The site on this DUF2314 domain-containing protein from Sphingomonadales posed a mixed chemical problem. Flexible methionines and aromatic rings formed a greasy patch between strands and helices, bordered by charged side chains and polar loops. A binder had to cover that patch without stranding polar groups away from both water and partners.

Target sequence: MHAAIVAAKRSLPVFFGHATSPGPGESNFIVKYDVVPEDKTEFVWAEVISHRGDVTIARILNTPADRRFKLGDQVTIRDAQIIDWGYFRDGKMQGGTTMRVLIGRMELAEARKMLNRLGW

Starting minibinder sequence: DEEERLLRKIERAARLLLRFGGADIEVIRKLFEDLFALVDDYDDFQRRRSRRDRRGRRGRRRRRRFRRLKNRFAIALIIYLDRKDFRYIPSQ

In silico complex, binder last:
């Protein structure tokens, strides 16, 4: 898991190259980030709206435990807060390195088959 | 049109999964089962259609729409699995 986070952080500039200038068939640019890095560690996913410098504006995709935030909120994310990213190209997930580790460790074979059907 | 109705059901199920990513595991499991049943129904519908019907402009647009819905479902499933993993990690 740790190596996957390191790989995701190191490749973040490549991801933002696609997210800010999407090619044909590229969509759903998402990041996993630490919601309040100075407090309790909690990670959620958000869909990228814009990126400039080391600042991302994104919309939250799942409800955080922190009550200051809710599903659909627009938030500001710094690159340092990001631990994974992903996007689709022609029905295939690009990136998602930490999630690929989880998928490889899943006990439920039917869930792995489902994810493979969906482009993982 | 049966195909359009199936596609709309799939789209609704995918949106519900994104809304309920923080819900009880049993609610999410039910939504996943329902969505995969719909995906199977759509695949069966496509196998019954003639090759000519699948290759037309309308058929190509519908396949692109189905792919987009699968993308939304894949994202909802990943968010659900990621949340489940956090709940079972002993960090105390």
């Amino acid at each position: 898991m740790h190596a996957a986070i390191v790989a995701a952080k190191r490749s973040l500039p490549v991801f933002f190259g696609h997210a800010t200038s999407p090619g044909p068939g590229e969509s759903n640019f998402i990041v996993k980030y630490d919601v309040v890095p100075e407090d309790k560690t909690e990670f959620v996913w958000a869909e990228v709206i814009s990126h400039r410098g080391d600042v991302t504006i994104a919309r939250i995709l799942n409800t955080p435990a922190d009550r200051r935030f809710k599903l659909g909120d627009q938030v500001t994310i710094r690159d340092a807060q990001i631990i994974d990213w992903g996007y689709f190209r022609d029905g295939k997930m690009q990136g998602g390195t930490t999630m690929r580790v989880l998928i490889g460790r899943m006990e439920l074979a039917e869930a792995r088959k489902m994810l493979n059907r969906l482009g993982w | 049109d049966e195909e359009e109705r199936l596609l709309r059901k799939i789209e609704r199920a995918a949106r519900l999964l994104l809304r309920f990513g923080g819900a009880d595991i049993e609610v999410i499991r039910k939504l996943f089962e329902d969505l995969f049943a719909l995906v199977d129904d759509y695949d069966d519908f496509q196998r019954r259609r003639s090759r000519r019907d699948r290759r037309g402009r309308r058929g190509r647009r519908r396949r692109r729409r189905f792919r987009r819905l699968k993308n939304r479902f894949a994202i909802a499933l990943i968010i659900y699995l990621d949340r489940k993993d956090f709940r079972y990690i002993p960090s105390q």

All structures and effects on binding here are computed estimates, presumably reasonable, and none was measured.

The starting binder laid helix 4 across the patch, while D40 and D43 on its helix 2 formed salt bridges with target R117. Every mutation below was in the binder, and each candidate was built on the running best and compared with it.

## Candidate 1

The A14V+A74Q+A76R variant was predicted to bind better, and became the running best. Binder Q74 kept alanine's contacts with target F88 and L118 and added a hydrogen bond to the L118 backbone. Binder R76 reached the backbone of target L61, where alanine had made no steady contact. Longer polar side chains plausibly helped by reaching these backbone groups, although the pose also shifted and binder D43 lost its salt bridge. V14 stayed off the interface.

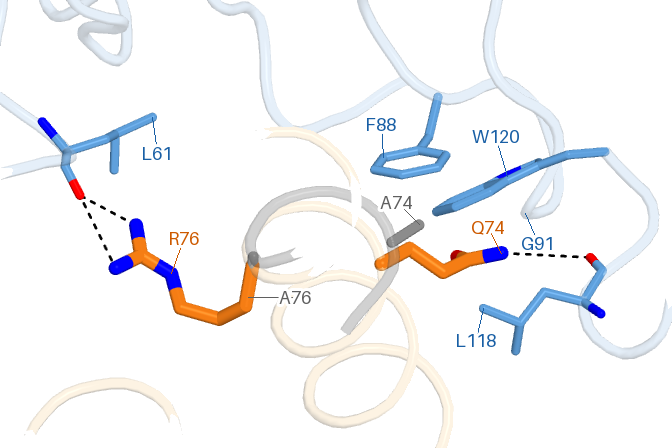
A74Q and A76R near target L61, F88 and L118, with old side chains gray, new ones orange and target residues blue. These views use one predicted model apiece and draw its polar contacts as dashes; only those that persist from model to model count as bonds in the text.

## Candidate 2

E33D+I78V: a far worse binder, by prediction. Binder I78 had rested against target M93, M99 and W120, while binder E33 had no steady partner. The variant could not be placed reliably, so contacts could not explain the drop.

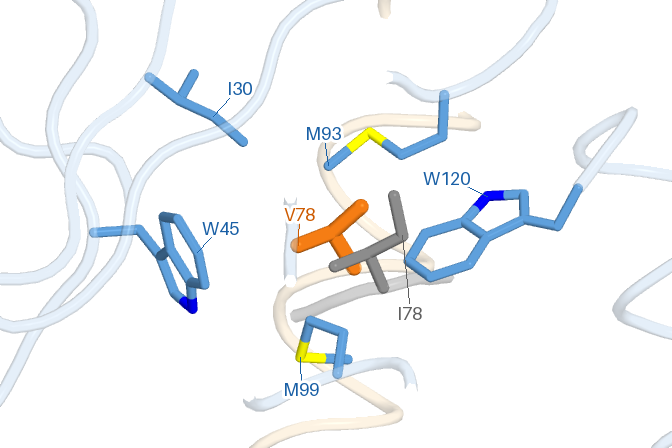
I78V with target M93, M99 and W120.

## Candidate 3

In a word, the prediction for I78V+L81I was "better", and both mutations were kept. Binder L81 had contacted only target M106; in a shifted pose, I81 nestled among M99, L102, I103, M106 and M114. Binder V78 exchanged target W120 for W45 while keeping M93 and M99. These branched side chains apparently fitted the greasy patch well together. I78V had also appeared in candidate 2, a reminder that a shared outcome cannot be pinned on one mutation.

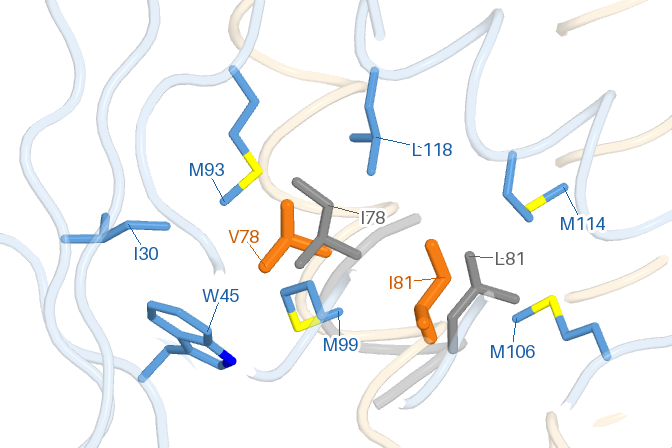
L81I and I78V with target W45, M93, M99, M106 and M114.

## Candidate 4

The L77E+V78L+S91M variant was expected to bind far worse, and yielded no trustworthy pose. Binder L77 had lain against target R117 and L118, V78 had sat in the patch, and S91 had no steady contact. A charge beside target L118 or a reshaped side chain at 78 may have disrupted the fit.

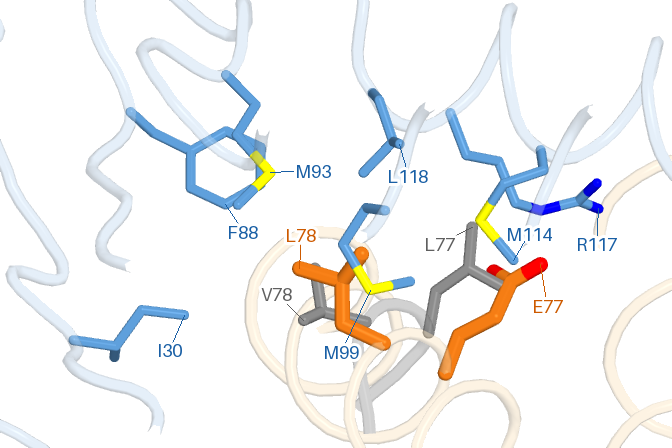
V78L and L77E with target M93, M99, R117 and L118.

## Candidate 5

G22S+I79V+D82S+F86R: a better binder in the prediction, and the new running best. Binder S82 gave up aspartate's salt bridge with target K32 but hydrogen-bonded to W45. Binder V79 kept target L61 and N62 while releasing W45. Binder S22 grazed target T63 and L71, and R86 lost phenylalanine's contact with target M106. Smaller side chains near W45 may have let the helix settle, since the pose moved and binder V78 gained target I30.

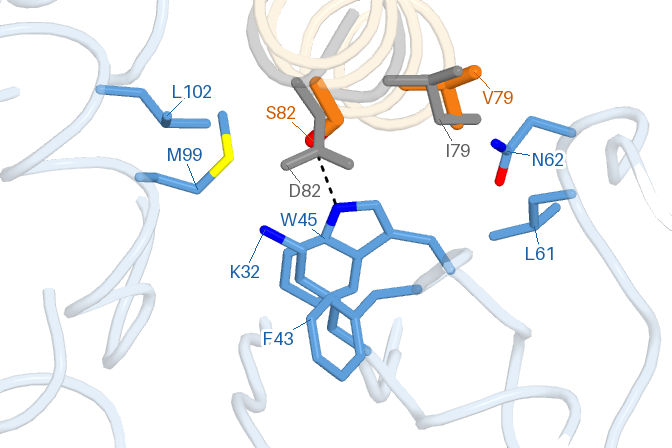
D82S and I79V with target K32, W45, L61 and N62.

## Candidate 6

The one-word forecast for F20L+I75T was "worse". Binder I75 had leaned on target N28 and L61, whereas threonine only brushed that region. Losing nonpolar contact without gaining a hydrogen bond could have been costly. Position 20 made no steady contact either way, but F20L might have affected the binder's own fold.

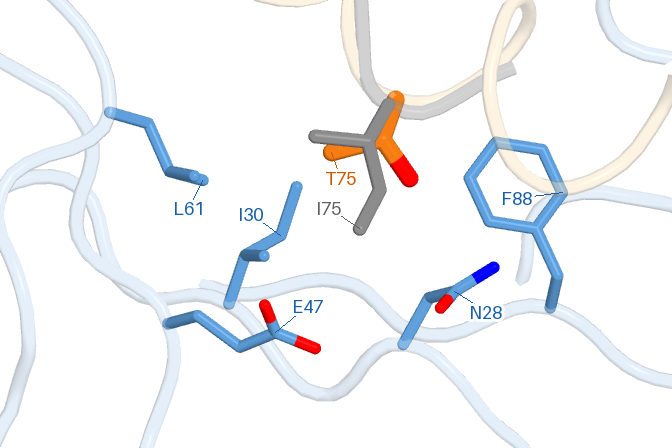
I75T with target N28, I30, L61 and F88.

## Candidate 7

The L38I+K70L+N71A variant probably bound worse, going by the prediction. Binder N71 had hydrogen-bonded to target S27 and, through a backbone bond, to N28; alanine merely grazed N28. Binder L70 lost lysine's light touch on target G91, and position 38 stayed off the interface. The missing hydrogen bonds were a likely cost, despite new helix 2 contacts with target M114 and R117.

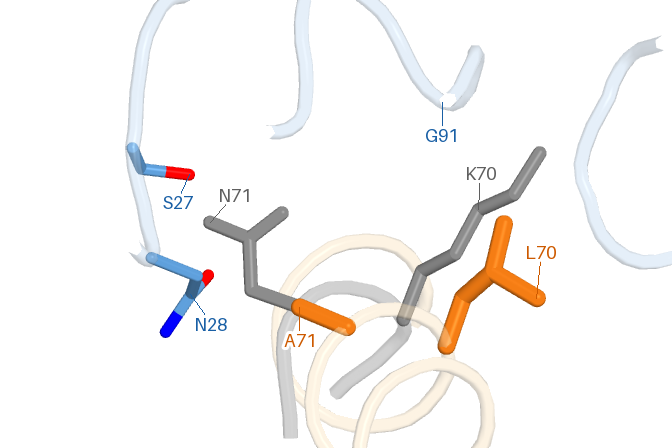
N71A and K70L with target S27, N28 and G91.

## Candidate 8

E33P+F36E+I75V: a worse predicted binder. Binder E36 kept phenylalanine's contact with target R117 and added a salt bridge, while P33 lost glutamate's faint contact there. Binder V75 kept target N28 but traded L61 for F88, and binder N71 lost its backbone bond to target N28. Proline, which lacks a backbone NH, may also have strained helix 2.

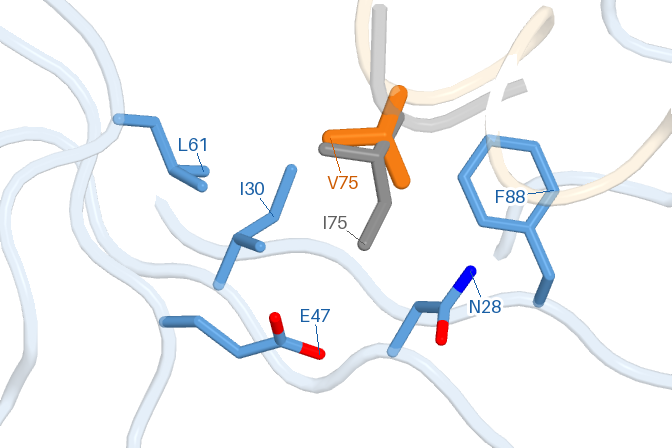
I75V with target N28, L61 and F88.

## Candidate 9

Summed up in a word, V78I+R86S was predicted to be "worse". Binder I78 kept all of valine's partners and added target L118, while position 86 made no steady contact before or after. However, binder N71 lost its backbone bond to target N28, and Q74 slipped off target G91. In this setting, the extra carbon may have nudged the helix away from those loops.

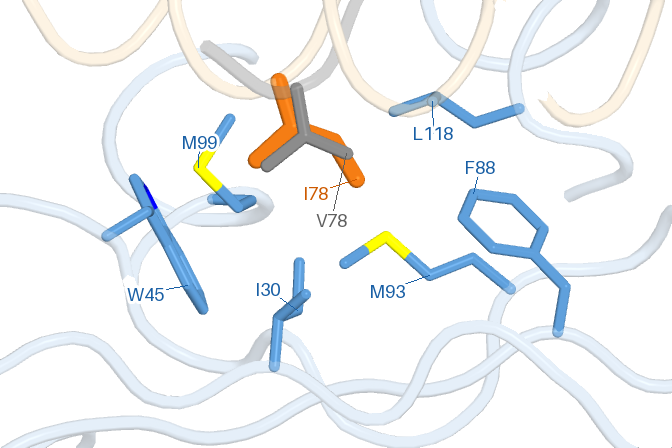
V78I with target I30, W45, F88, M99 and L118.

## Candidate 10

The K70Y+Q74M+L77Q variant was modelled as binding far worse. Binder Q74 had hydrogen-bonded to the backbones of target G91 and R117; methionine, lacking the amide, only lay against F88 and L118. Binder Q77 loosened leucine's hold on target R117 and L118. Exchanging polar and nonpolar character at these positions probably outweighed binder Y70's firmer contact with target G91.

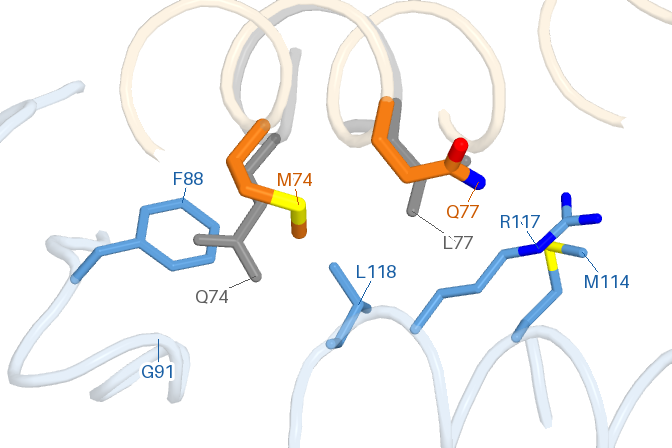
Q74M and L77Q with target F88, G91, R117 and L118.

## Candidate 11

E33Q+R76V+L77Q+V79Y: a far worse binder, as computed. Binder V76 lost arginine's bond to the target L61 backbone, Y79 kept only target N62, and Q33 no longer brushed target R117. Here binder Q77 kept its neighbours and bonded to the target M114 backbone. The pose shifted, and losing hold of target L61 may have mattered more.

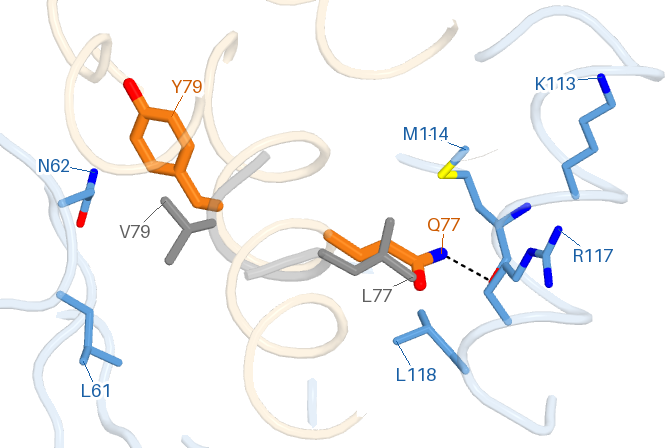
L77Q and V79Y with target L61, N62, M114 and R117.

## Candidate 12

The short verdict on F36W+K70P+I75Y was "far worse" in predicted binding. No dependable pose emerged. Proline could have distorted helix 4, and larger rings may have crowded target R117 (at binder 36) or N28 and L61 (at binder 75), but these remain guesses.

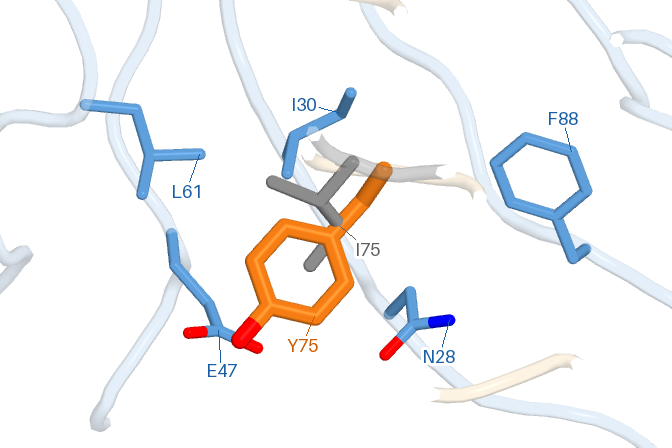
I75Y with target N28, I30, L61 and F88.

## Candidate 13

The S22V+N71H+R76Y variant was predicted to bind far worse. Binder H71 only skimmed target S27 and N28, Y76 no longer reached the target L61 backbone, and V22 lost serine's light contacts. The pose moved, and the rings apparently could not reproduce the hydrogen bonds of asparagine and arginine.

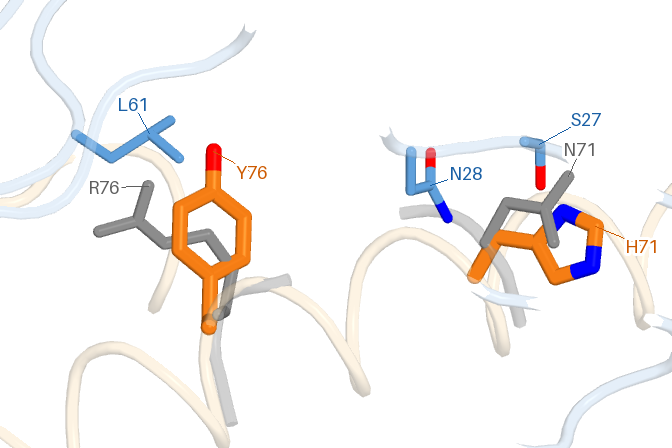
N71H and R76Y with target S27, N28 and L61.

## Candidate 14

S22R+E33D+F36L: a worse binder, by prediction. Locally little changed: binder R22 still grazed target L71, L36 still met target R117, and D33 lost only a faint contact. Farther away, binder Q74 lost its bond to the target R117 backbone and I81 left target M106. The mutated positions' own contacts did not explain this.

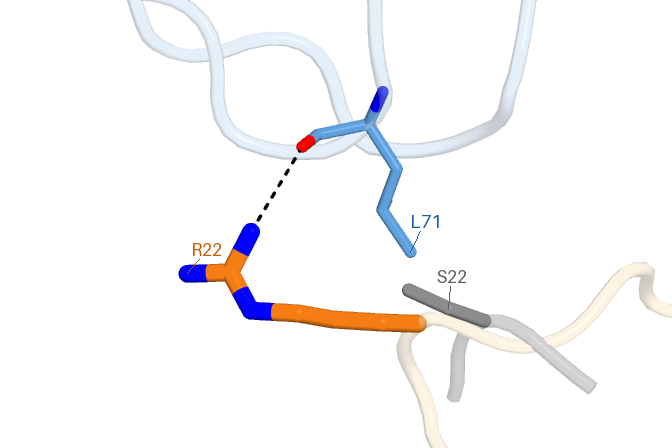
S22R beside target L71, with the old binder laid onto the new pose.

## Candidate 15

Put briefly, the forecast for E33P+F36R+N71Q was "far worse". Binder R36 brought positive charge close to target K113 and R117, where phenylalanine had been neutral, and P33 made no steady contact. Binder Q71, a carbon longer than asparagine, lost the bonds to target S27 and N28. Repulsion and mismatched reach probably both contributed, and binder V78 left target I30 and F88 as the pose shifted.

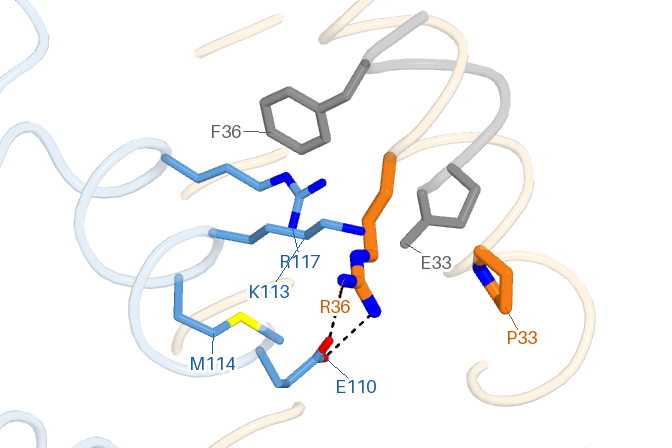
F36R and E33P with target K113, M114 and R117.

## Candidate 16

The E33D+L35G+I75T+S91A variant was expected to bind about equally, leaving the running best unchanged. Binder D33 formed salt bridges with target K113 and R117, and T75 replaced isoleucine's packing with a hydrogen bond to target N28. Positions 35 and 91 stayed off the interface. The gains were perhaps offset as binder N71 lost its backbone bond, V78 left target F88, and K84 parted from target E110.

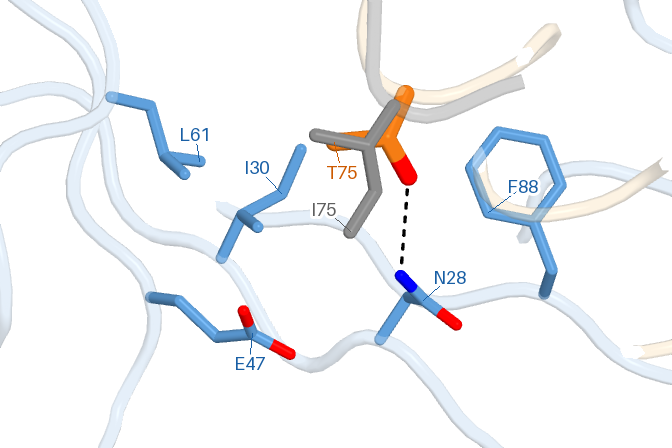
I75T with target N28, I30, L61 and F88.

## Candidate 17

G21P+R67M+I75T: a better predicted binder, and the new running best. Binder P21 and M67 met target L71 and D90 respectively, where their predecessors had no steady contact. Binder T75 bonded to target N28, and binder N71 added a bond there too. Binder V39 and D43 engaged target R117. Having now appeared in worse, level and better candidates, I75T seemed to depend on its companions.

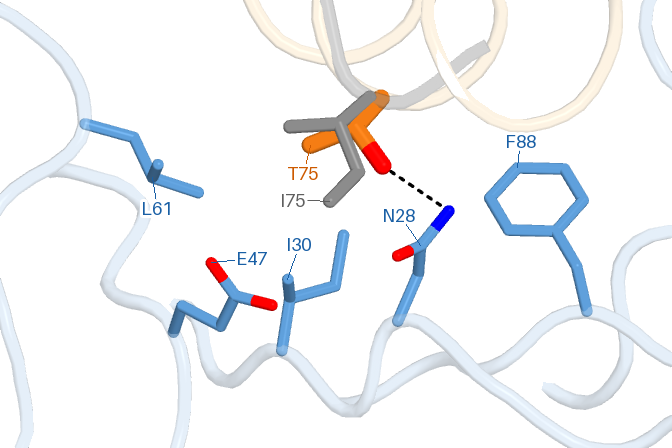
I75T with target N28, I30, L61 and F88.

## Candidate 18

In brief, N71Y+I81V was computed to be "far worse". Binder Y71 traded asparagine's bonds with target S27 and N28 for bonds to the G25 and D90 backbones, and lay against S27 and F88. The shorter binder V81 no longer reached target I103, and binder V39 and D43 let go of target R117. Both a disturbed polar network and an underfilled pocket were plausible causes.

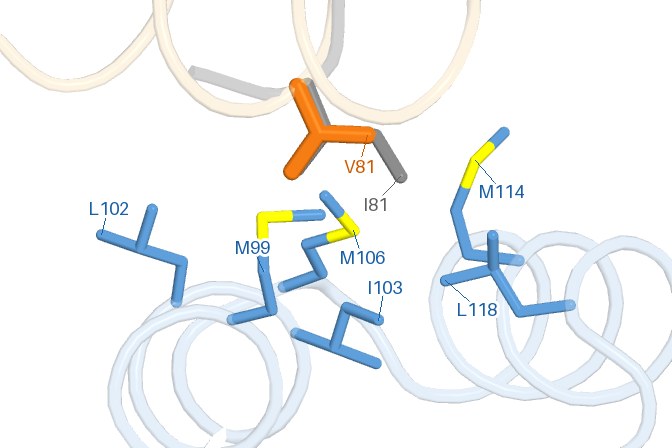
I81V with target M99, L102, I103, M106 and M114.

## What the target wants

Candidate 17 was the best overall, predicted to bind far better than the start and with a confidently modelled interface. It carried the mutations of candidates 1, 3, 5 and 17.

Final sequence: DEEERLLRKIERAVRLLLRFPSADIEVIRKLFEDLFALVDDYDDFQRRRSRRDRRGRRGRRRRRRFMRLKNRFQTRLVVYISRKDRRYIPSQ

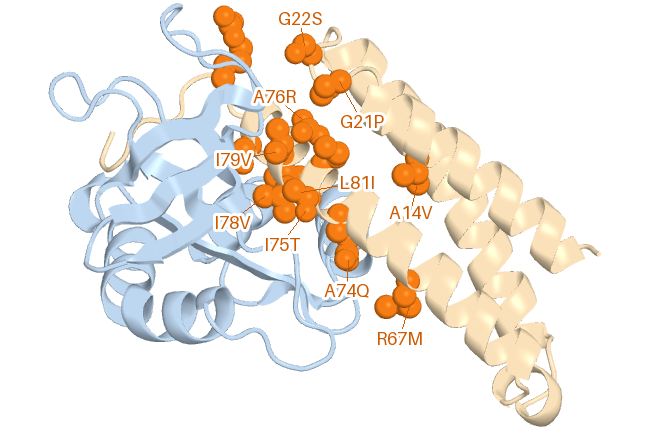
The final complex, with the target pale blue, the binder pale orange and side chains that differ from the start as orange spheres.

Since mutations always came in groups, individual preferences are inferences. The predictions favored a closely fitted nonpolar core on binder helix 4: V78 against target I30, W45, F88, M93 and M99; I81 among target M99, L102, I103, M106 and M114; and L77 beside target R117 and L118.

Around that core, they favored hydrogen-bonding side chains of the right reach: binder N71, and in some settings T75, at the target S27–N28 loop; Q74 at the target G91 and R117 backbones; R76 at the target L61 backbone; and a small S82 at target W45. On helix 2, binder F36, D40 and D43 met target R117 with a nonpolar face and negative charge.

The predictions disfavored candidates that replaced binder N71, Q74 or R76, made position 77 polar, enlarged V78 or shrank I81. Large rings at 75 or 79, prolines within helices, and positive charge facing target K113 and R117 also appeared only in candidates expected to bind worse.